# Editing a minibinder against OpuCA

The target is the carnitine transport ATP-binding protein OpuCA, from the Terrabacteria group.

Target sequence: MKESLVFQDVTFAYGANAGKNASVLKKLNFAIKAGEFVSVIGPSGSGKSTLFRLISGLETQDEGRILMNGEVVHNRLGRIGYMSQKDGLLPWLTVMENAALPLSLKGINGKDVNEDIAEKLEAFGLKGYENRYPHELSGGMRQRVSFLRALLSGSDLLLLDEPFSALDAVTKTIMQEWLLEQWEETRKTILFITHDVEEALFLSDRVLIFSECPVEHLEEVAVPLDRPRTLSDLKNPEFTSLKENLLLDLRKMVTI

Starting binder: MEDVRESIKKFVQKYIGNDESNLKDAFKYFKKVRKEYVKGKITYSEFLEKLRTYPVFKNVSDEDLKSIILFFELVLQYNPDFFDELKKKLKQ

Modelled complex:
Amino acid sequence: MKESLVFQDVTFAYGANAGKNASVLKKLNFAIKAGEFVSVIGPSGSGKSTLFRLISGLETQDEGRILMNGEVVHNRLGRIGYMSQKDGLLPWLTVMENAALPLSLKGINGKDVNEDIAEKLEAFGLKGYENRYPHELSGGMRQRVSFLRALLSGSDLLLLDEPFSALDAVTKTIMQEWLLEQWEETRKTILFITHDVEEALFLSDRVLIFSECPVEHLEEVAVPLDRPRTLSDLKNPEFTSLKENLLLDLRKMVTI
Amino acid sequence: MEDVRESIKKFVQKYIGNDESNLKDAFKYFKKVRKEYVKGKITYSEFLEKLRTYPVFKNVSDEDLKSIILFFELVLQYNPDFFDELKKKLKQ
């Protein structure tokens, strides 16, 4: 199987003049296989957002190499689909314009492109909303547009940064099931950040656990649930036991 | 009208005036100050204050400033050369 993302001895620290050198990663090694759904959990301030900034190319590592689809990539900007904690929709752009943004910023436009996007919006339950603005959408609808935008970036790798954290519990579970349905059809590689252990285990093939900075090693846990998954799988005793163990481990990281 | 670049142009005209060359310079300044913020040299509040020292951002509402920051972040993500490319097209 091809590896979609590889960190080889990646080191990163923020600059010294914030009072201290803020070492975040130190010779970190890990890989994500193509088509894999991987979640990242860990305590606040553990370097998860820095990991996403490095992968997306918004920051550059001090040492080591980051490979995408087996190639060392120096210019990662524009090669990743990104979906942030807030839906990240521009309020003065329509639904169509927001969804098209990765293509439009690259100068890719035209009737054929618009028709393709309209078809995808319809598949996402957004037919008839193409010319509406974000304030006319529910929170779940806005997240669907944001996810479509990430897909339209054309990358095989999607970075999802706490995309459902602001949703109420019922809507959140609906969106989680919806996300798995879309992922099963596309089999994009997903790296998903969350503080919600149950969410991480429900969605993912495996979970990566961030610890204290500097992060030198990621603990990883394979999720023992078959696919496709439904909410009834949350009652599986093996799942429940794993969830409790991870919650205990995370609490140990926060007590200080 | 249907072109996202035209919608961006309307937004720019509201805040930047008619000289779209200011967008490239505003983006360059944004990148400089943002680097200080993400490196931990300044707080988010200090980041916003520094942005407002640049004339284009001085009198922008907090809501609009957040929208501009979001747009610039998306430009960094999807095409960091976007404003250079836009400037060349507008000169034609």
């Amino acid at each position: 199987m091809k590896e979609s993302l590889v960190f080889q001895d990646v080191t990163f620290a923020y600059g010294a003049n914030a009072g201290k050198n803020a070492s975040v990663l130190k010779k970190l090694n890990f890989a994500i296989k193509a088509g894999e759904f991987v979640s990242v959990i860990g305590p606040s301030g553990s370097g998860k957002s820095t990991l996403f900034r490095l992968i997306s190319g918004l920051e550059t590592q001090d040492e080591g190499r980051i490979l995408m689809n087996g190639e060392v990539v120096h210019n990662r900007l524009g090669r990743i689909g990104y979906m942030s904690q807030k839906d990240g929709l521009l309020p003065w752009l329509t639904v169509m314009e927001n969804a098209a943004l990765p293509l439009s910023l690259k100068g890719i436009n035209g009737k054929d492109v618009n028709e393709d996007i309209a078809e995808k919006l319809e598949a996402f339950g957004l037919k008839g909303y193409e010319n509406r603005y974000p304030h006319e959408l529910s929170g779940g609808m806005r997240q669907r547009v944001s996810f479509l935008r990430a897909l339209l970036s054309g990358s095989d790798l999607l970075l999802l940064d706490e995309p459902f954290s602001a949703l109420d519990a019922v809507t959140k579970t609906i969106m989680q099931e919806w996300l798995l349905e879309q992922w099963e059809e596309t089999r994009k590689t997903i790296l998903f950040i969350t503080h919600d252990v149950e969410e991480a285990l429900f969605l993912s093939d495996r979970v990566l656990i961030f610890s204290e900075c500097p992060v030198e090693h990621l603990e990883e846990v394979a999720v023992p649930l078959d696919r496709p998954r439904t909410l009834s799988d949350l009652k599986n005793p093996e799942f429940t036991s794993l969830k409790e163990n991870l919650l205990l481990d995370l609490r140990k990281m926060v007590t200080i | 009208m249907e072109d996202v670049r035209e919608s961006i142009k309307k937004f720019v005209q509201k805040y930047i005036g008619n000289d779209e060359s200011n967008l490239k310079d505003a983006f360059k300044y944004f990148k400089k100050v943002r680097k200080e913020y993400v490196k931990g040299k300044i707080t988010y509040s200090e980041f916003l204050e520094k942005l407002r020292t640049y004339p284009v951002f001085k009198n922008v509402s907090d809501e609009d400033l957040k929208s501009i920051i979001l747009f610039f972040e998306l430009v960094l993500q999807y095409n960091p050369d976007f404003f250079d490319e836009l400037k060349k097209k507008l000169k034609q």

All structures and outcomes here are a model's predictions, plausible but untested by experiment.

## Around target L105

The first trial edits the binder with Y78M/F82Y. Y78, on its fourth helix, rests against target P102, L105 and S153, while F82, on the fifth, touches target L105. The pair is predicted to improve binding and becomes the running best. M78 gives up target S153 but reaches L101 and R149, and binder Y82 stays on target L105. Flexible methionine may fit this largely nonpolar patch better than a rigid ring, though either edit could be responsible.

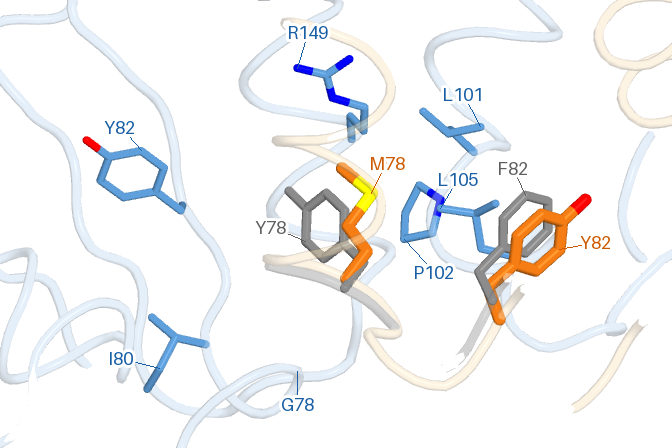
Y78M/F82Y near target L101, P102, L105 and R149, with old side chains in gray, new ones in orange and target residues in blue. Here and below, any dashes link polar atoms that lie close in one sampled model; only those that persist from model to model count as bonds in the text.

## The first three helices and their neighbors

Next comes D3R/L74Q. Binder D3 only grazes target E97, whereas L74, on the fourth helix, lies against target L90, L101 and R149. Computed binding goes down. R3 forms a salt bridge with target E97, and Q74 hydrogen-bonds to the backbone of target G88, but Q74 loses L90 and R149. Binder I8 also leaves target W92. The new polar bonds probably cannot repay the lost hydrophobic packing.

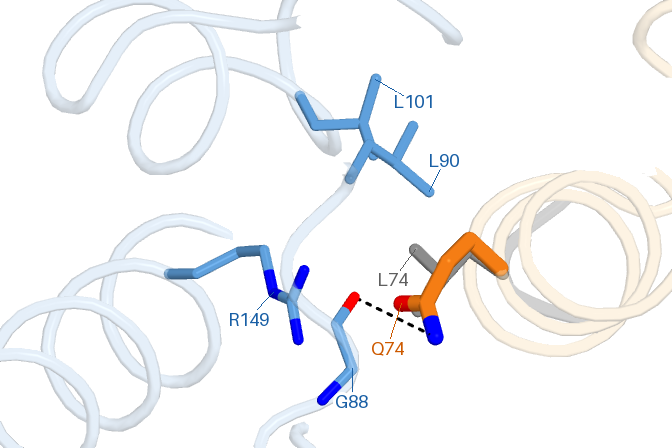
L74Q beside target G88, L90, L101 and R149.

M1H/G40I changes the binder's first residue, which touches target M96, and a loop glycine that brushes target N17 and A18. This variant is predicted to bind more weakly. I40 settles against target Y14 and A18, but H1 trades M96 for a glancing contact with N114, and binder I8 slips off target W92. Those losses may matter, as may replacing a flexible glycine with a branched residue.

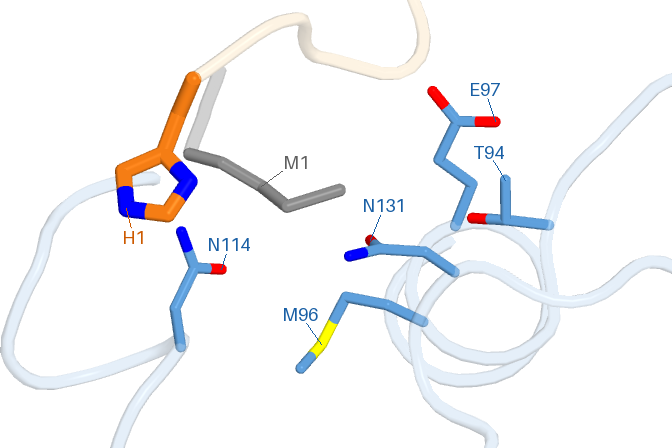
M1H with target T94, M96, E97, N114 and N131.

In V38K/V75L, the valine on the binder's second helix starts against target R53 and E59, and the one on the fourth against target L105. The edits are predicted to impair binding. L75 keeps its partner, but K38 puts a positive charge near target R53, and binder L76 loses target L58 and L77. Charge repulsion is a plausible cause.

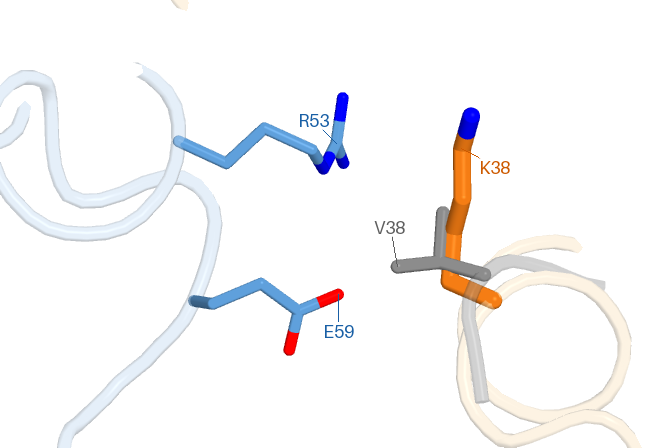
V38K next to target R53 and E59.

S7T/P80W replaces a first-helix serine that hydrogen-bonds to target E97, along with a loop proline resting on target L77. Computed binding drops sharply, and the model cannot place the binder reliably. That leaves no contacts to interpret, though losing proline's backbone constraint could unsettle the loop after the fourth helix.

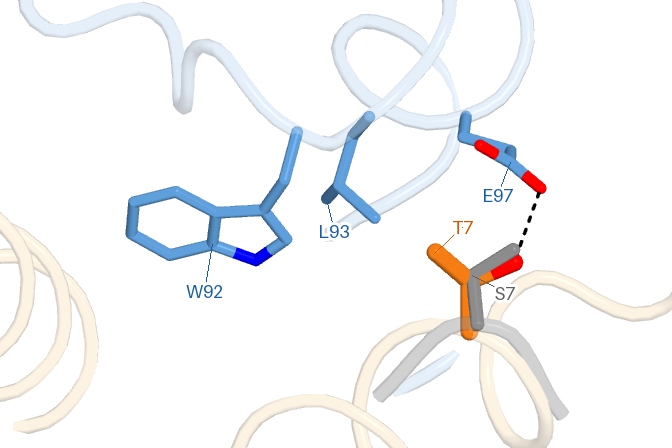
S7T with target W92, L93 and E97.

S7W/Y82E again changes the serine bonded to target E97, together with the binder tyrosine lying on target L105. The variant is predicted to bind far more weakly, again with no trustworthy arrangement of the complex. Tryptophan cannot mimic serine's small hydroxyl, and glutamate is a poor partner for a leucine, so either edit might be costly.

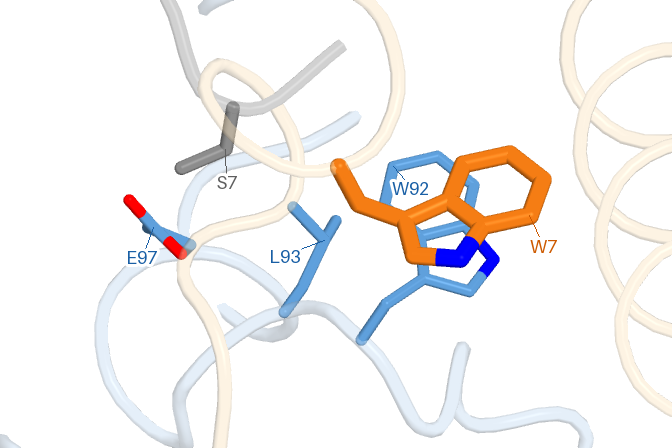
S7W, laid onto the earlier design's pose, near target W92, L93 and E97.

## The fourth helix and the flanking contacts

The following trial is E2D/Q77L. Binder E2 has no lasting contact with the target. Q77 touches target Y82 and makes a backbone-to-backbone hydrogen bond with target G78. Computed binding goes up, and both edits join the running best. The new leucine keeps those interactions and adds target L58, while D2 still has no steady partner. Extra hydrophobic packing is the likely explanation, although Q77L is not tested alone.

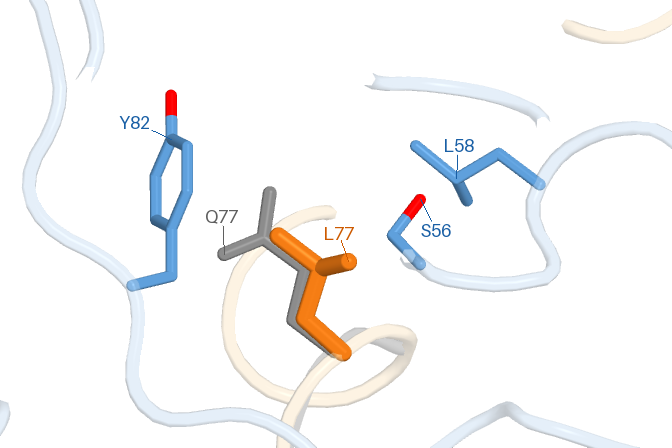
Q77L among target S56, L58 and Y82.

V4I/L74Q alters binder V4, which sits against target E97 and S104, and the leucine nestled among target L90, L101 and R149. Together they are predicted to impair binding. I4 holds no steady contact, Q74 retains only target L101, and binder I8 parts from target W92. Both helices appear to lose some grip.

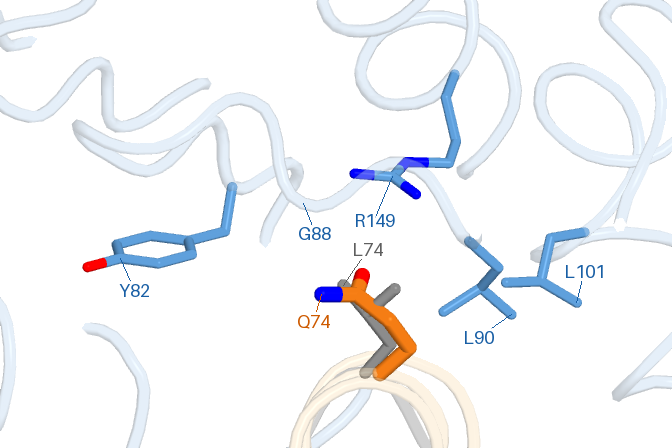
L74Q with target Y82, G88, L90, L101 and R149.

S7Y/S67N swaps two binder serines: S7, bonded to target E97, and S67, which touches target P91 and hydrogen-bonds to W92. The prediction is weaker binding. Y7 spreads over target L93, E97 and S104, bonding to S104 instead of E97. N67 touches both earlier partners but lacks the hydrogen bond. Meanwhile, binder V4 and I8 lose their contacts, suggesting that the tyrosine gains its own at its neighbors' expense.

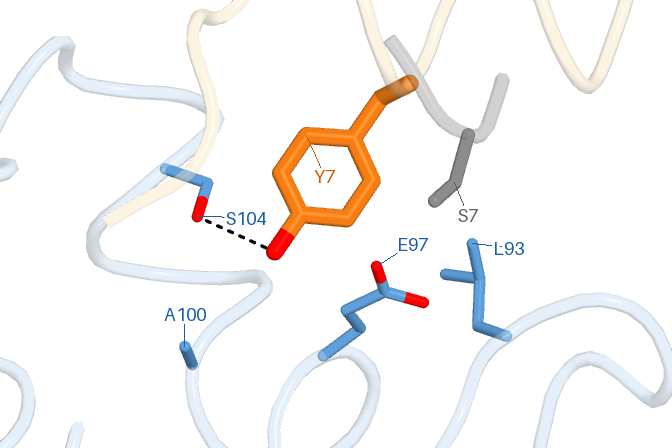
S7Y beside target L93, E97, A100 and S104.

L76K/L77N targets adjacent binder leucines. L76 leans on target L58 and L77, while binder L77 meets target L58 and Y82 and bonds to the G78 backbone. Computed binding falls steeply. Both replacements only skim the surface, the backbone bond disappears, and binder P80 loses target L77. This leucine-rich patch seems to need nonpolar partners.

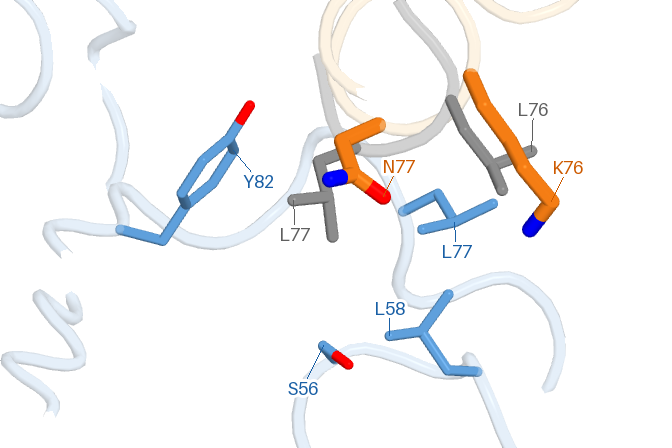
L76K/L77N with target S56, L58, L77 and Y82.

With K39R/Y44E, the edited residues are a second-helix lysine salt-bridged to target E59 and a third-helix tyrosine with no steady target contact. Predicted binding is essentially unchanged, so the running best stands. R39 keeps the salt bridge and touches target Y14, while E44 stays out of the interface. Either positive side chain apparently serves at position 39.

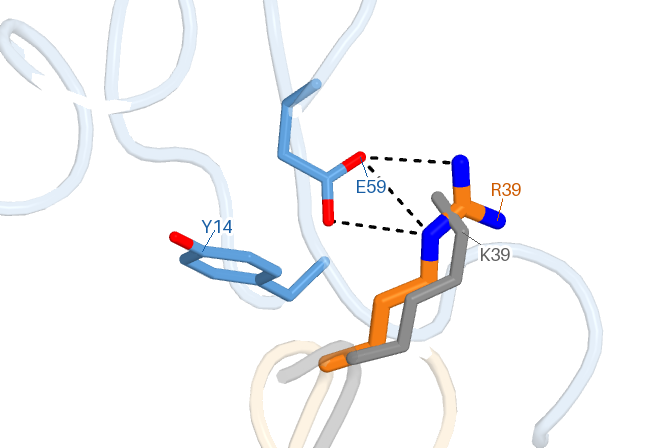
K39R near target Y14 and E59.

S67N/L74Q combines two fourth-helix edits, at the serine beside target P91 and W92 and the leucine against target L90, L101 and R149. The combination is predicted to bind more weakly. N67 merely touches target W92 without a hydrogen bond, Q74 keeps only L101, and binder I8 again loses target W92. L74Q has now accompanied a decline with three different partners, which suggests that the leucine matters.

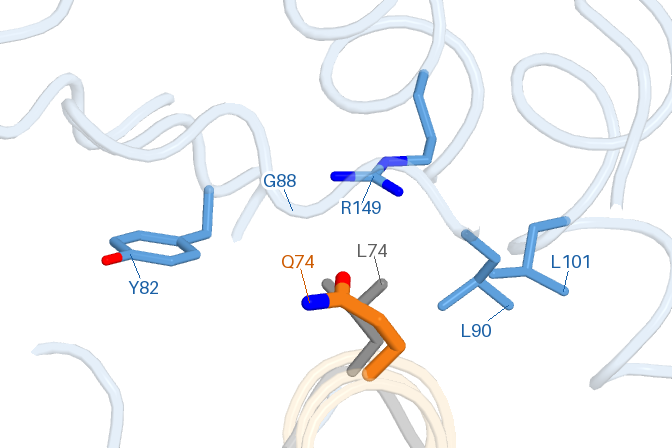
L74Q amid target Y82, G88, L90, L101 and R149.

## The connecting loop and the aromatic contacts

N79E/P80L rewrites the loop after the binder's fourth helix. N79 lies against target L105 and hydrogen-bonds to its backbone, and P80 touches target L77. This is predicted to impair binding severely. L80 reaches target N75 as well as L77, but E79 has no stable partner. Glutamate lacks asparagine's side-chain hydrogen-bond donor, and leucine lacks proline's rigidity, so both changes could loosen the loop.

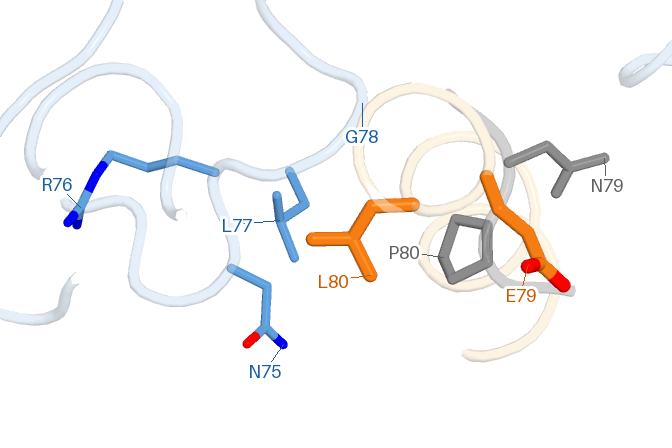
N79E/P80L, with the old binder laid onto the new pose, near target N75, R76, L77 and G78.

In F11K/N79E, the binder exchanges a first-helix phenylalanine resting on target W92 and the asparagine bonded to target L105. Computed binding goes far down, and no dependable pose emerges. The earlier contacts suggest a double cost: an aromatic partner for the tryptophan and a hydrogen bond to the target's backbone.

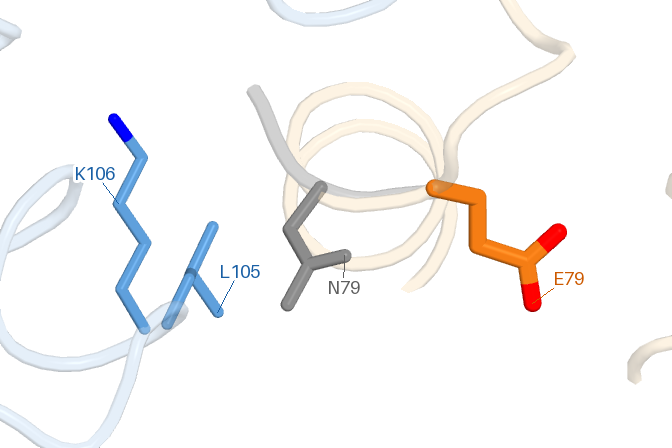
N79E, laid onto the earlier design's pose, beside target L105 and K106.

K39F/F71Q changes the binder lysine paired with target E59 and a fourth-helix phenylalanine lying across target L90 and W92. Much weaker binding is predicted, with the binder's placement uncertain. Phenylalanine cannot form the salt bridge and glutamine offers little hydrophobic surface, but their separate effects are unknown.

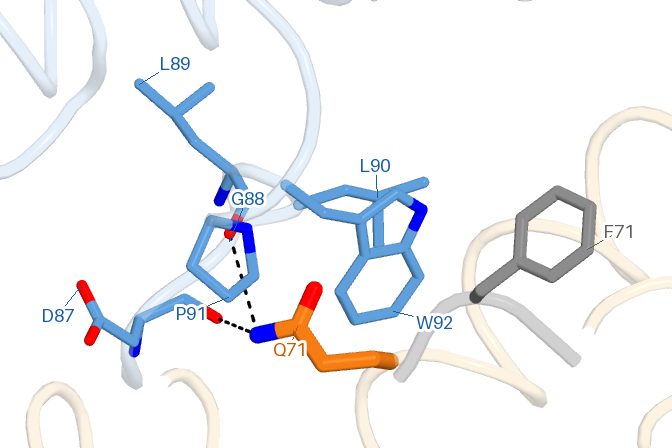
F71Q by the target loop from D87 to W92.

M78Y/Y82N restores the binder's original tyrosine where methionine touches target L101, P102, L105 and R149, and replaces binder Y82, which rests on target L105. Computed binding goes down by a large margin. Y78 exchanges target L101 for S153, and N82 has no steady contact. Binder N79 leaves target L105 to bond with the backbone of target L77, and binder I8 loses target W92. Despite new contacts from binder V4 and K41, the weakened hold on target L105 probably dominates.

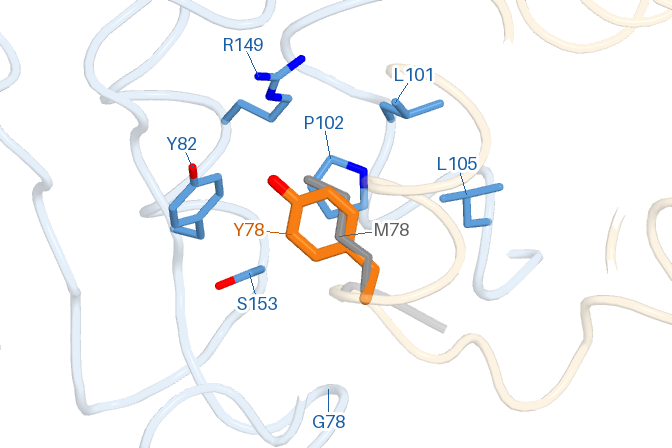
M78Y among target L101, P102, L105, R149 and S153.

## What OpuCA wants from a binder

The best design carries E2D/Q77L/Y78M/F82Y. It is predicted to bind more tightly than the starting binder, and its interface is modelled with confidence.

Final binder: MDDVRESIKKFVQKYIGNDESNLKDAFKYFKKVRKEYVKGKITYSEFLEKLRTYPVFKNVSDEDLKSIILFFELVLLMNPDYFDELKKKLKQ

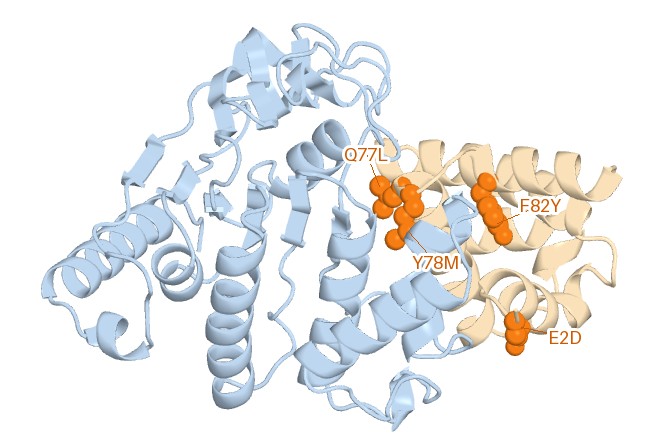
The final complex, with the target in pale blue, the binder in pale orange and side chains that differ from the start as orange spheres.

Because every trial pairs two edits, preferences at single positions remain inferences. The predictions chiefly favor a hydrophobic face on the binder's fourth helix: F71 against target L90 and W92, L74 against target L90 and L101, leucines at 76 and 77 against target L58, and M78 against target L101, P102 and L105. Aromatic residues at binder positions 11 and 82 appear to suit target W92 and L105, respectively.

Around that face, the predictions favor keeping the binder's specific polar contacts: S7 with target E97, S67 with target W92, N79 with the backbone of target L105, and lysine or arginine at 39 with target E59. Proline is the preferred residue at binder position 80.

They disfavor polar or charged replacements in the hydrophobic face, a positive charge at binder position 38 near target R53, and larger residues at binder position 7. An added contact is a poor guide when it comes with the loss of existing packing.